# Fitting an antibody Fv to a Capitella teleta globin

The binder covers a mostly helical surface, plus a short connecting loop, on a globin domain-containing protein from Capitella teleta. All structures and binding effects here are computed predictions, not laboratory measurements.

Target: MVDLTEQQKTLIANGWAVIKKNLKQNGADAFILLFTMKPAYQDYFSTFKGMSMEEIALSGKMRAHGSMFMGALAGIIENLDDLECAAEILRSKVQSHEKRNIGRQHFHDLLYVVFPAFLAQKLGKDFTDEAGAAWMTAVGILMSVIDDELAKMEQLSVA

Starting Fv: VH: EVQLQQFGAELVKPGASVKISCKASGYTQTYKSMDWVKQSHGKSLEWIGDILLPTGDTVYNQKFKGKATLTVDKSSSTAYMELRSLTSEDTAIYYCARIGFSYRTHWGQGTSVTVSS VL: DIVMTQSPSSLSVSAGEKVTMSCKSSQSLVLGGFLGHFLAWYQQKPGQPPKLLISGASNRQSGVPDRFTGSGSGTDFTLTISSVQAEDLAVYYCQNYLPGKPTFGAGTKLELK

Computed backbone of the complex, before any changes:
Amino acid sequence: MVDLTEQQKTLIANGWAVIKKNLKQNGADAFILLFTMKPAYQDYFSTFKGMSMEEIALSGKMRAHGSMFMGALAGIIENLDDLECAAEILRSKVQSHEKRNIGRQHFHDLLYVVFPAFLAQKLGKDFTDEAGAAWMTAVGILMSVIDDELAKMEQLSVA
Amino acid sequence: EVQLQQFGAELVKPGASVKISCKASGYTQTYKSMDWVKQSHGKSLEWIGDILLPTGDTVYNQKFKGKATLTVDKSSSTAYMELRSLTSEDTAIYYCARIGFSYRTHWGQGTSVTVSS
Amino acid sequence: DIVMTQSPSSLSVSAGEKVTMSCKSSQSLVLGGFLGHFLAWYQQKPGQPPKLLISGASNRQSGVPDRFTGSGSGTDFTLTISSVQAEDLAVYYCQNYLPGKPTFGAGTKLELK
Repeated sequence: MVDLTEQQKTLIANGWAVIKKNLKQNGADAFILLFTMKPAYQDYFSTFKGMSMEEIALSGKMRAHGSMFMGALAGIIENLDDLECAAEILRSKVQSHEKRNIGRQHFHDLLYVVFPAFLAQKLGKDFTDEAGAAWMTAVGILMSVIDDELAKMEQLSVA
Repeated sequence: EVQLQQFGAELVKPGASVKISCKASGYTQTYKSMDWVKQSHGKSLEWIGDILLPTGDTVYNQKFKGKATLTVDKSSSTAYMELRSLTSEDTAIYYCARIGFSYRTHWGQGTSVTVSS
Repeated sequence: DIVMTQSPSSLSVSAGEKVTMSCKSSQSLVLGGFLGHFLAWYQQKPGQPPKLLISGASNRQSGVPDRFTGSGSGTDFTLTISSVQAEDLAVYYCQNYLPGKPTFGAGTKLELK
């Protein structure tokens, strides 16, 4: 597994410090971006099915969901100096999402497509090429853990 | 710090194909998408499509499906666009760019493709 | 497709004058509570690729002079150059960068008298 450099960890921590100033709203905004970029994914959330993006943006239910998402993400991001710990947090989330039919493609779209767009918009000029590369290196590590856990879960269900 | 290198000009015959390249420097292996943009003389910019560099996944503007094919060589950090069945309407400058979901954009210098009829 | 409409198509001005150009989108470019606007402005000089000036409707890129100001919201956006310099002669394009298909305006050409 590729390790993050100390400079990469610093760049990620700096970006995270901006996001963490309002985790509740930033979590909501990340899901609004997800539903805008991938409209079909809205159907996976019975609470939000059929709602307009304007209705969702005002929804306390979306702020609550965003807060829970950001809490889990904080646990991962704030443990990048202990990748074994961060990986176990992530494996737990992969396992809990399996019962909702959320698999590799959904994690891929969230991490490789939606989250970078979210970061770019939130961090603006602070989302430098170097910072972007640091975040994408972290995303790659997370995606490799997700792939490994999904493969293990597939083998167990076959056996 | 990301730089996108394209080479100058291609003169081609109608009906032929051309493959143009875009080499990224300062780029890590996990960096995002590469976009391709057409600009005909005196006209605006048209997005052709993008390719996600880590995976090779592509998205095309419907107008350019069948006309353009996007590929990437990860080992050399080089993206390619092949244009097939060229006509005079394909005469343009073609840019590679990074404009996807990144705040900062980077543009190559463009490759001029001239289709002589 | 989101249609981006720029006006005027050209401007001819004297150095030092203030210029204003308009960009209108066929759909709102706003997302979420804090995501802001997915609208960019580019400058393109002859023989050069486009250069990003402004993203998020109003956020100047590093190295872009203070005389360039982006403003507007929703579907109506404006680029203002407070005192035009000779080096500002270019075509200016607005671009929607909402996820999906990026689309560009037809451009506003800025010329000196």

Numbering is sequential along each chain. Binder residues are marked VH or VL, and unmarked numbered residues belong to the target. Each candidate is built on and compared with the reference, meaning the best design so far.

## 1. VH 101 and VL 37

This candidate puts tryptophan in place of VH Phe101 (CDR-H3), which rests on Ala117, and asparagine in place of VL His37 (CDR-L1), which has a backbone hydrogen bond to Gln121. Within the binder, these changes increase predicted affinity, and both carry forward.

VH Trp101 contacts Pro116, Phe127, Asp129, Gly132 and Met136, with a backbone bond to Asp129. VL Asn37 makes no lasting contact, and VH Tyr103 leaves Gly124 and Lys125. The larger ring probably fills this mostly nonpolar patch better, though neither change is tested alone.

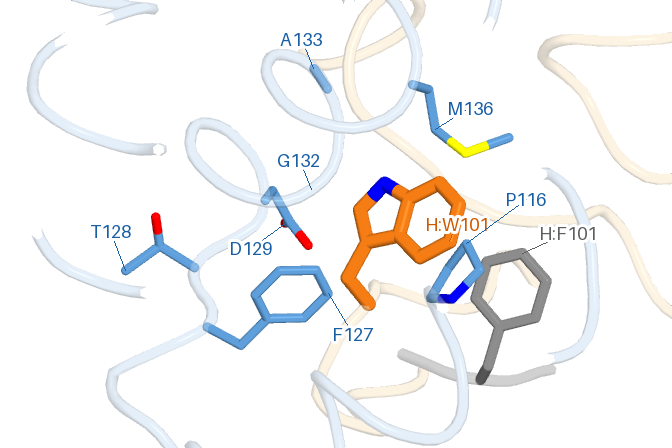
Tryptophan in place of VH Phe101 near Pro116, Phe127 and Met136, with the old binder overlaid on the new pose (old side chain gray, new orange, target blue). Dashes in these pictures mark polar contacts in a single prediction; the discussion ignores those that don't recur across predictions.

## 2. VH 31 and 54, VL 35 and 97

Histidines go in place of VH Tyr31 (CDR-H1) and VL Tyr97 (CDR-L3), which graze Asp129 and Gln121 respectively. Tyrosine goes in place of VH Pro54 (CDR-H2), on Met136, and glutamine in place of VL Leu35, on Asp29, Gln121 and Lys122. Should these be adopted, the target is predicted to be held more weakly.

VH Tyr54 adds Tyr112 and VL Phe34 gains packing, but VL Gln35 and VL His97 disengage. Losing the leucine's nonpolar contact may outweigh the gains.

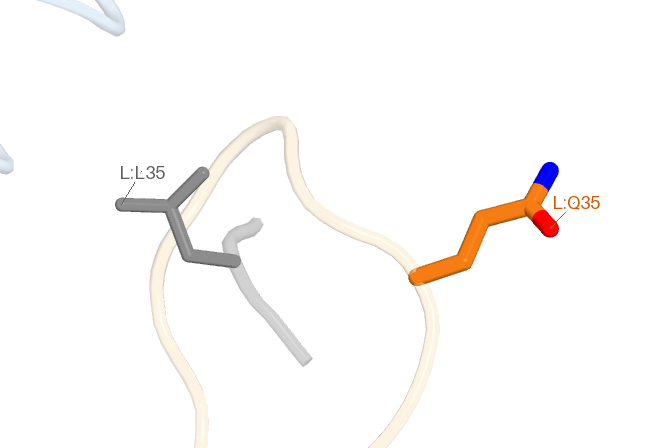
Glutamine in place of VL Leu35, old binder overlaid on the new pose, with no target residue near enough to draw.

## 3. VL 34

The only change is serine in place of VL Phe34, which lies against Gln25 and Ala57. Predicted affinity turns out about unchanged, so the reference stays.

Serine hydrogen-bonds to Asp29 and Lys122. Polar bonds apparently compensate for the lost aromatic packing.

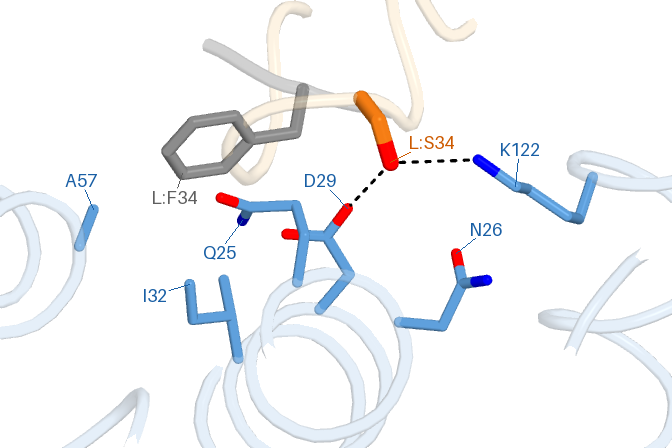
Serine in place of VL Phe34, with Gln25, Asp29, Ala57 and Lys122.

## 4. VH 100 and 101, VL 34 and 35

Leucine goes in place of VH Gly100, which brushes Asp129, and tyrosine in place of VH Trp101, on the Phe127 patch. Tyrosine also goes in place of VL Phe34, on Gln25 and Ala57, and glutamate in place of VL Leu35, on Asp29, Gln121 and Lys122. The modelled interaction suffers badly.

No reliable pose emerges, so any explanation is tentative. Glutamate could repel Asp29, and leucine could crowd CDR-H3.

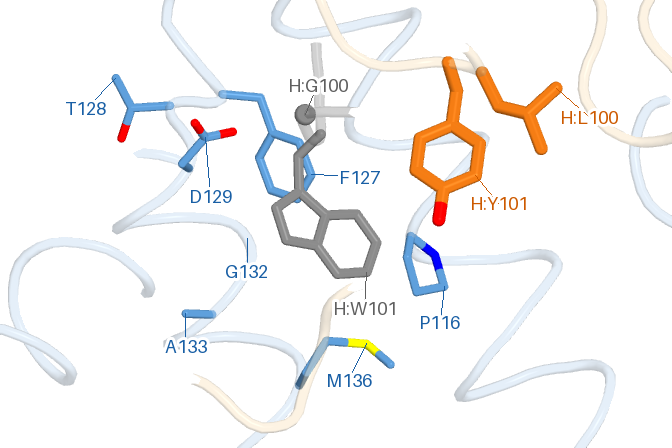
Tyrosine in place of VH Trp101 and leucine in place of VH Gly100, overlaid on the earlier pose near Phe127, Asp129 and Met136.

## 5. VL 31

Proline goes in place of VL Leu31, a CDR-L1 residue touching Thr36. Once it is introduced, the Fv becomes a tighter binder in the prediction, and this is the new reference.

Proline touches both Leu33 and Thr36, while VL Phe38 gains Leu33 and VH Leu52 gains Tyr112. A compact residue may let the loop settle closer to the helix.

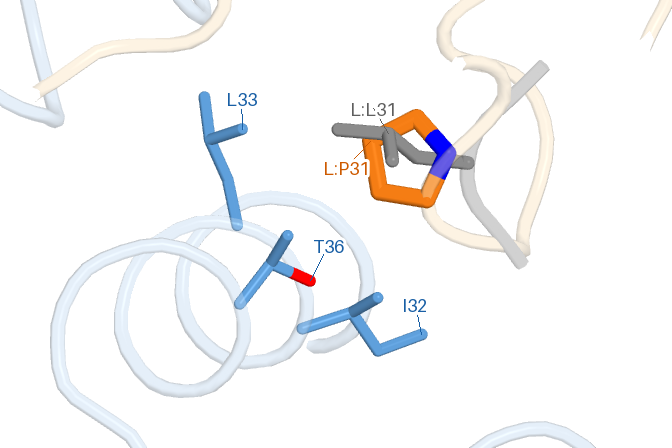
Proline in place of VL Leu31, with Ile32, Leu33 and Thr36.

## 6. VL 31 and 37

This candidate has phenylalanine in place of VL Pro31, on Leu33 and Thr36, and tyrosine in place of VL Asn37, which skims Gln121. The changes decrease the binder's predicted affinity.

VL Tyr37 makes a backbone bond to Gln121, but VL Phe31 moves over to Met53. Its ring is plausibly too bulky for the spot beside Leu33.

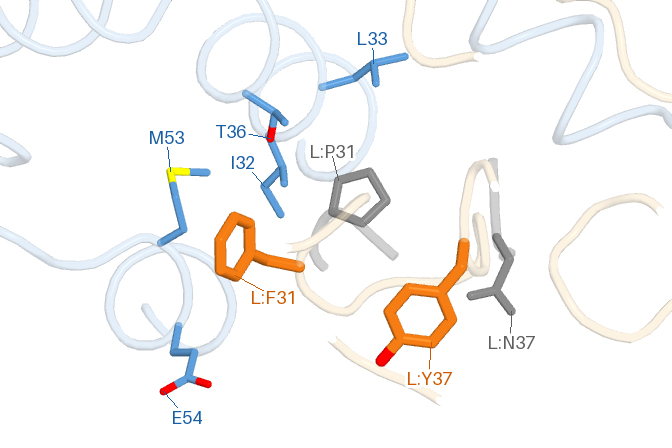
Phenylalanine in place of VL Pro31 and tyrosine in place of VL Asn37, with Leu33, Thr36 and Met53.

## 7. VL 33 to 36

Aspartates go in place of VL Gly33, lightly touching Gln25, Asp29 and Ile32, and VL Gly36, grazing Gln121. Isoleucines go in place of VL Phe34, backbone-bonded to Asp29 and Lys122, and VL Leu35, now against Asp29, Leu33 and Phe118. Should these be adopted, the target is expected to be held far more weakly.

Both isoleucines meet Ile32, and the backbone bonds at their positions disappear. VL Asp36 bonds to Gln121, but VL Asp33 sits near Glu54. Charge repulsion and a distorted loop are likely contributors.

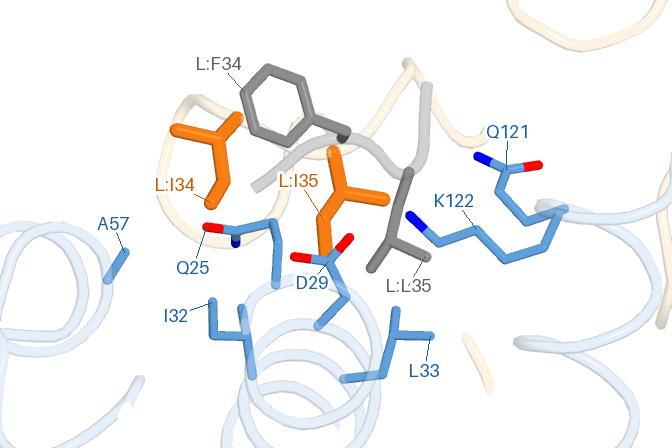
Isoleucines in place of VL Phe34 and VL Leu35, with Asp29, Ile32 and Gln121.

## 8. VH 55 and VL 38

Alanine goes in place of VH Thr55 (CDR-H2), which contacts Tyr112, and lysine in place of VL Phe38 (CDR-L1), which covers Leu33 and Gln121. Computed affinity following these changes turns out much lower.

The pose is too uncertain to read contacts from. Placing a charge against Leu33 could be costly, as could trimming the threonine.

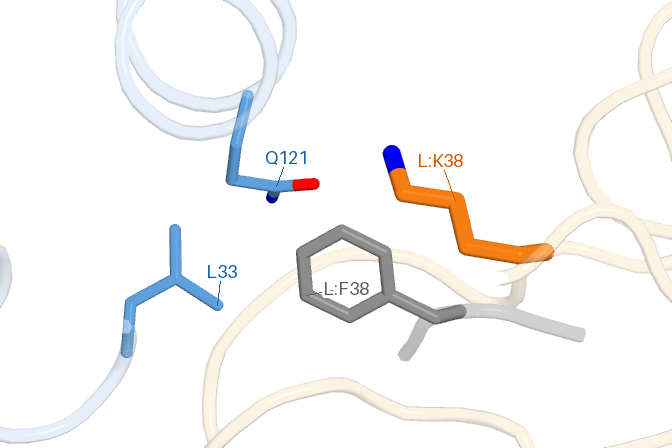
Lysine in place of VL Phe38, with Leu33 and Gln121.

## 9. VL 33 and 35

Asparagine goes in place of VL Gly33, loosely beside Asp29, and proline in place of VL Leu35, which contacts Asp29, Leu33 and Phe118 and has a backbone bond to Gln121. The predicted interaction suffers greatly.

Both new residues only graze the target. That Gln121 bond goes, as does the one from VL Phe34 to Asp29. Proline restricts the backbone and lacks an amide hydrogen, so together with the loss of glycine it probably reshapes the loop.

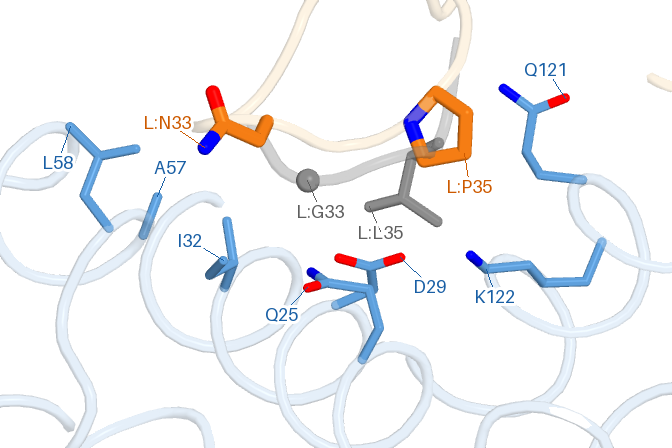
Proline in place of VL Leu35 and asparagine in place of VL Gly33, with Asp29, Ala57 and Lys122.

## 10. VH 32 and 57, VL 31 and 34

Phenylalanine goes in place of VH Lys32, which has no stable contact, and serine in place of VH Asp57, hydrogen-bonded to His108. Alanine goes in place of VL Pro31, on Leu33 and Thr36, and serine in place of VL Phe34, which engages Gln25, Asp29 and Lys122. Once these are introduced, the Fv becomes a tighter predicted binder, and all carry forward.

VL Ala31 keeps Leu33, and VL Ser34 bonds to Asp29 through backbone and side chain. VH Phe32 stays out of contact and VH Ser57 merely brushes His108, yet VH Val2 and VH Tyr27 gain contacts with Asp129. The VL serine alone is neutral in candidate 3, so the benefit may reflect an overall reseating.

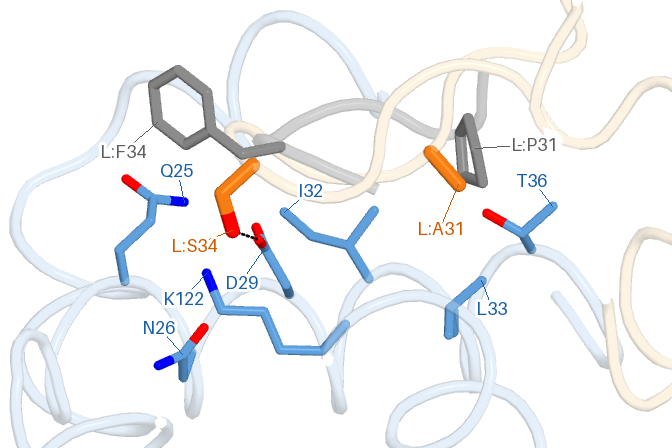
Serine in place of VL Phe34 and alanine in place of VL Pro31, with Asp29, Leu33 and Thr36.

## 11. VH 31 and VL 100

Serine goes in place of VH Tyr31, now on Met136 and Thr137, and glutamine in place of VL Gly100 (CDR-L3), just reaching Met37. These changes do not appreciably alter predicted affinity and are not kept.

VH Ser31 retains Met136, and VL Gln100 lies against Met37 and Val113. VH Ser102 loses its Gln121 bond, so gains and losses seem to cancel.

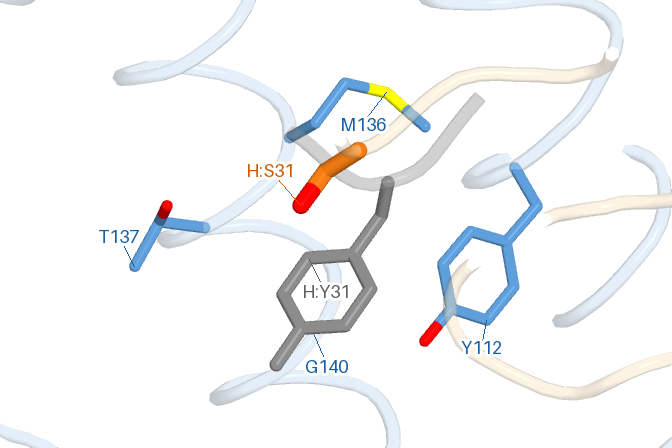
Serine in place of VH Tyr31, with Tyr112, Met136 and Thr137.

## 12. VH 31 and VL 35

Asparagine goes in place of VH Tyr31, on Met136 and Thr137, and lysine in place of VL Leu35, nestled among Asp29, Leu33, Phe118, Gln121 and Lys122. Should both be adopted, the target is predicted to be held far more weakly.

Neither new residue keeps a contact. Since candidate 11 tolerates losing the tyrosine, the likelier cause is lysine's charge in a partly nonpolar site beside Lys122.

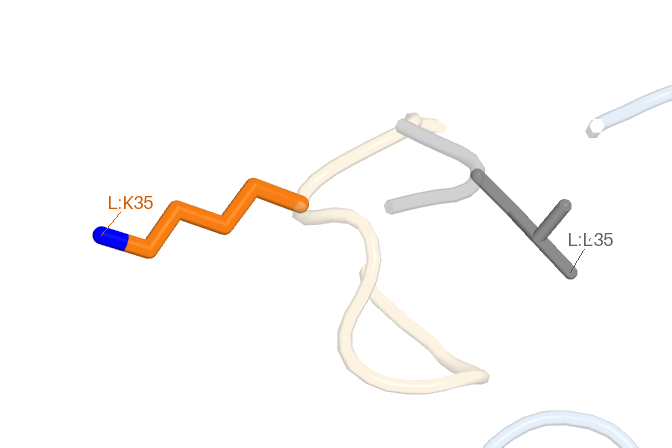
Lysine in place of VL Leu35, old binder overlaid on the new pose, with no target residue close enough to show.

## 13. VH 101 and 104, VL 34 and 100

Phenylalanine goes in place of VH Trp101, on the Phe127 patch, and serine in place of VH Arg104, on Phe127 and Thr128. Leucine goes in place of VL Ser34, bonded to Asp29, and proline in place of VL Gly100, near Met37. The modelled interaction suffers.

VH Phe101 misses Gly132 and Met136, while VH Ser104 keeps the bond to the Phe127 backbone but loses its packing. Both VL residues gain packing, apparently too little to offset the smaller CDR-H3 side chains.

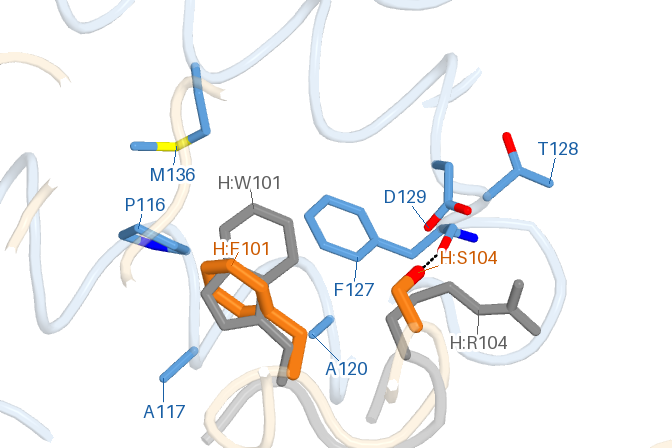
Phenylalanine in place of VH Trp101 and serine in place of VH Arg104, with Pro116, Phe127 and Thr128.

## 14. VH 31 and 53

Serine goes in place of VH Tyr31, on Met136 and Thr137, and proline in place of VH Leu53 (CDR-H2), which has no persistent contact. With these introduced, predicted binding is neither clearly tighter nor weaker, and the reference stays.

VH Ser31 only skims Met136, and VH Pro53 remains off the target. Both positions appear peripheral.

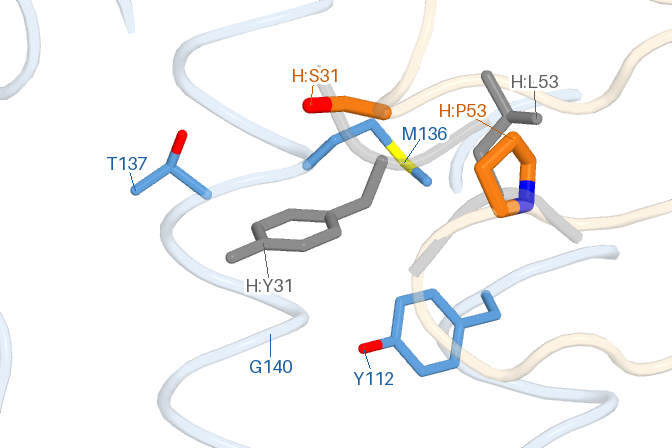
Serine in place of VH Tyr31 and proline in place of VH Leu53, with Tyr112, Met136 and Thr137.

## 15. VH 102 and 104, VL 32 and 34

Phenylalanine goes in place of VH Ser102, on Ala120 and Gln121, and leucine in place of VH Arg104, on Phe127 and Thr128. Lysine goes in place of VL Gly32, grazing Asp29 and Ile32, and glutamine in place of VL Ser34, bonded to Asp29. These changes sharply decrease predicted affinity.

VH Phe102 meets Ala117 and Ala120, VL Lys32 reaches Met53, and VL Gln34 keeps a backbone bond to Asp29. However, VH Leu104 disengages and VH Val2 leaves Asp129, suggesting a loosened hold around the target's loop.

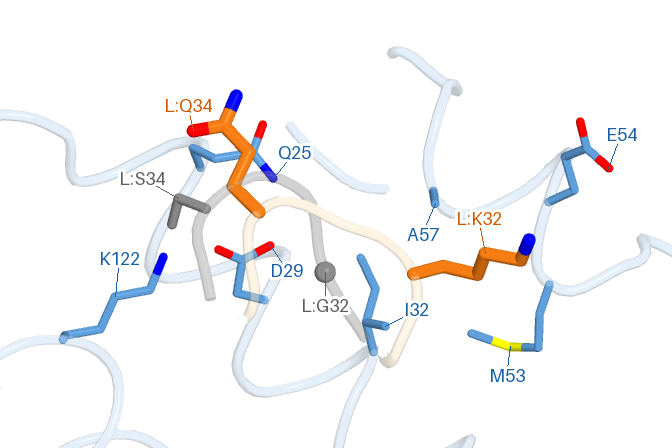
Glutamine in place of VL Ser34 and lysine in place of VL Gly32, with Gln25, Asp29 and Met53.

## 16. VH 101 and 104, VL 31 and 32

Phenylalanine goes in place of VH Trp101 and tyrosine in place of VH Arg104, both of which contact Phe127. Leucine goes in place of VL Ala31, on Leu33, and serine in place of VL Gly32, near Asp29 and Ile32. Should these be adopted, the target is expected to be held much more weakly.

VL Leu31 adds Ile32 and Thr36, and VL Ser32 bonds to Asp29. But VH Phe101 loses Ala120, VH Tyr104 finds no stable partner, and VH Val2 loses its Asp129 bond. The VH losses probably dominate.

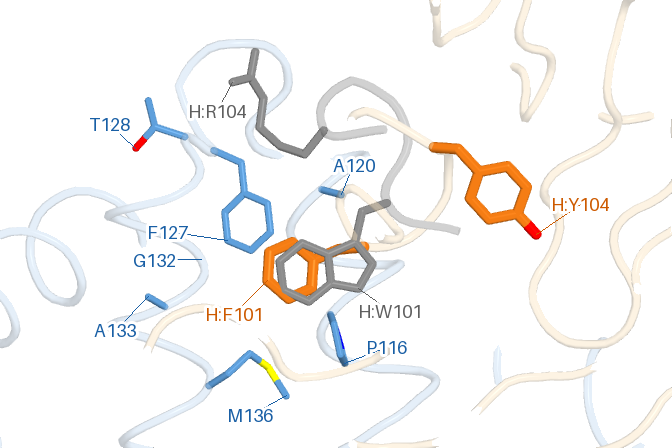
Phenylalanine in place of VH Trp101 and tyrosine in place of VH Arg104, with Ala120, Phe127 and Met136.

## What the predictions favor

Candidate 10 is the best overall, with far better predicted binding than the start. It carries the new residues VH Phe32, VH Ser57, VH Trp101, VL Ala31, VL Ser34 and VL Asn37, and its interface is modelled with confidence.

Final Fv: VH: EVQLQQFGAELVKPGASVKISCKASGYTQTYFSMDWVKQSHGKSLEWIGDILLPTGSTVYNQKFKGKATLTVDKSSSTAYMELRSLTSEDTAIYYCARIGWSYRTHWGQGTSVTVSS VL: DIVMTQSPSSLSVSAGEKVTMSCKSSQSLVAGGSLGNFLAWYQQKPGQPPKLLISGASNRQSGVPDRFTGSGSGTDFTLTISSVQAEDLAVYYCQNYLPGKPTFGAGTKLELK

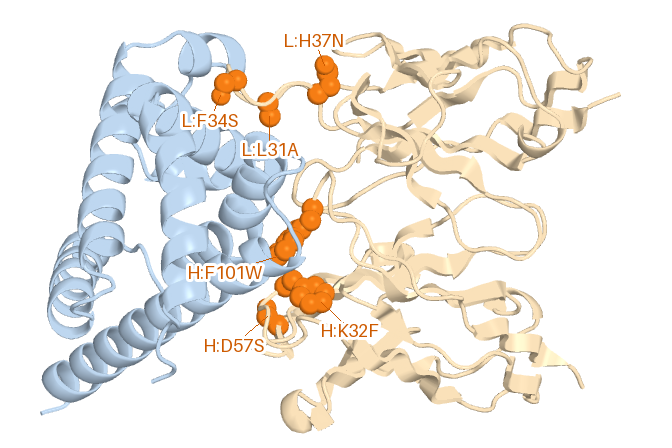
The whole final complex, target pale blue and binder pale orange, with side chains that differ from the start as orange spheres.

In CDR-H3, the predictions favor a large aromatic, VH Trp101, across Pro116, Ala120, Phe127, Gly132 and Met136, and the long polar VH Arg104 along Phe127 and Thr128. Asp129 takes a salt bridge from VH Arg98 and hydrogen bonds from VH His106 and VH Val2, although those positions are never varied.

In CDR-L1, they favor a compact proline or alanine at VL 31, nonpolar VL Leu35 and VL Phe38 around Leu33 and Gln121, and a backbone able to bond to Asp29. VL 34 accepts serine or phenylalanine, and VH 31 accepts serine or tyrosine.

They disfavor bulk at VL 31, charge at VL 35 or VL 38, and replacing VL Leu35, VH Trp101, VH Arg104 or the CDR-L1 glycines. Most of these warnings come from combined changes, so the cost of each one alone remains an inference.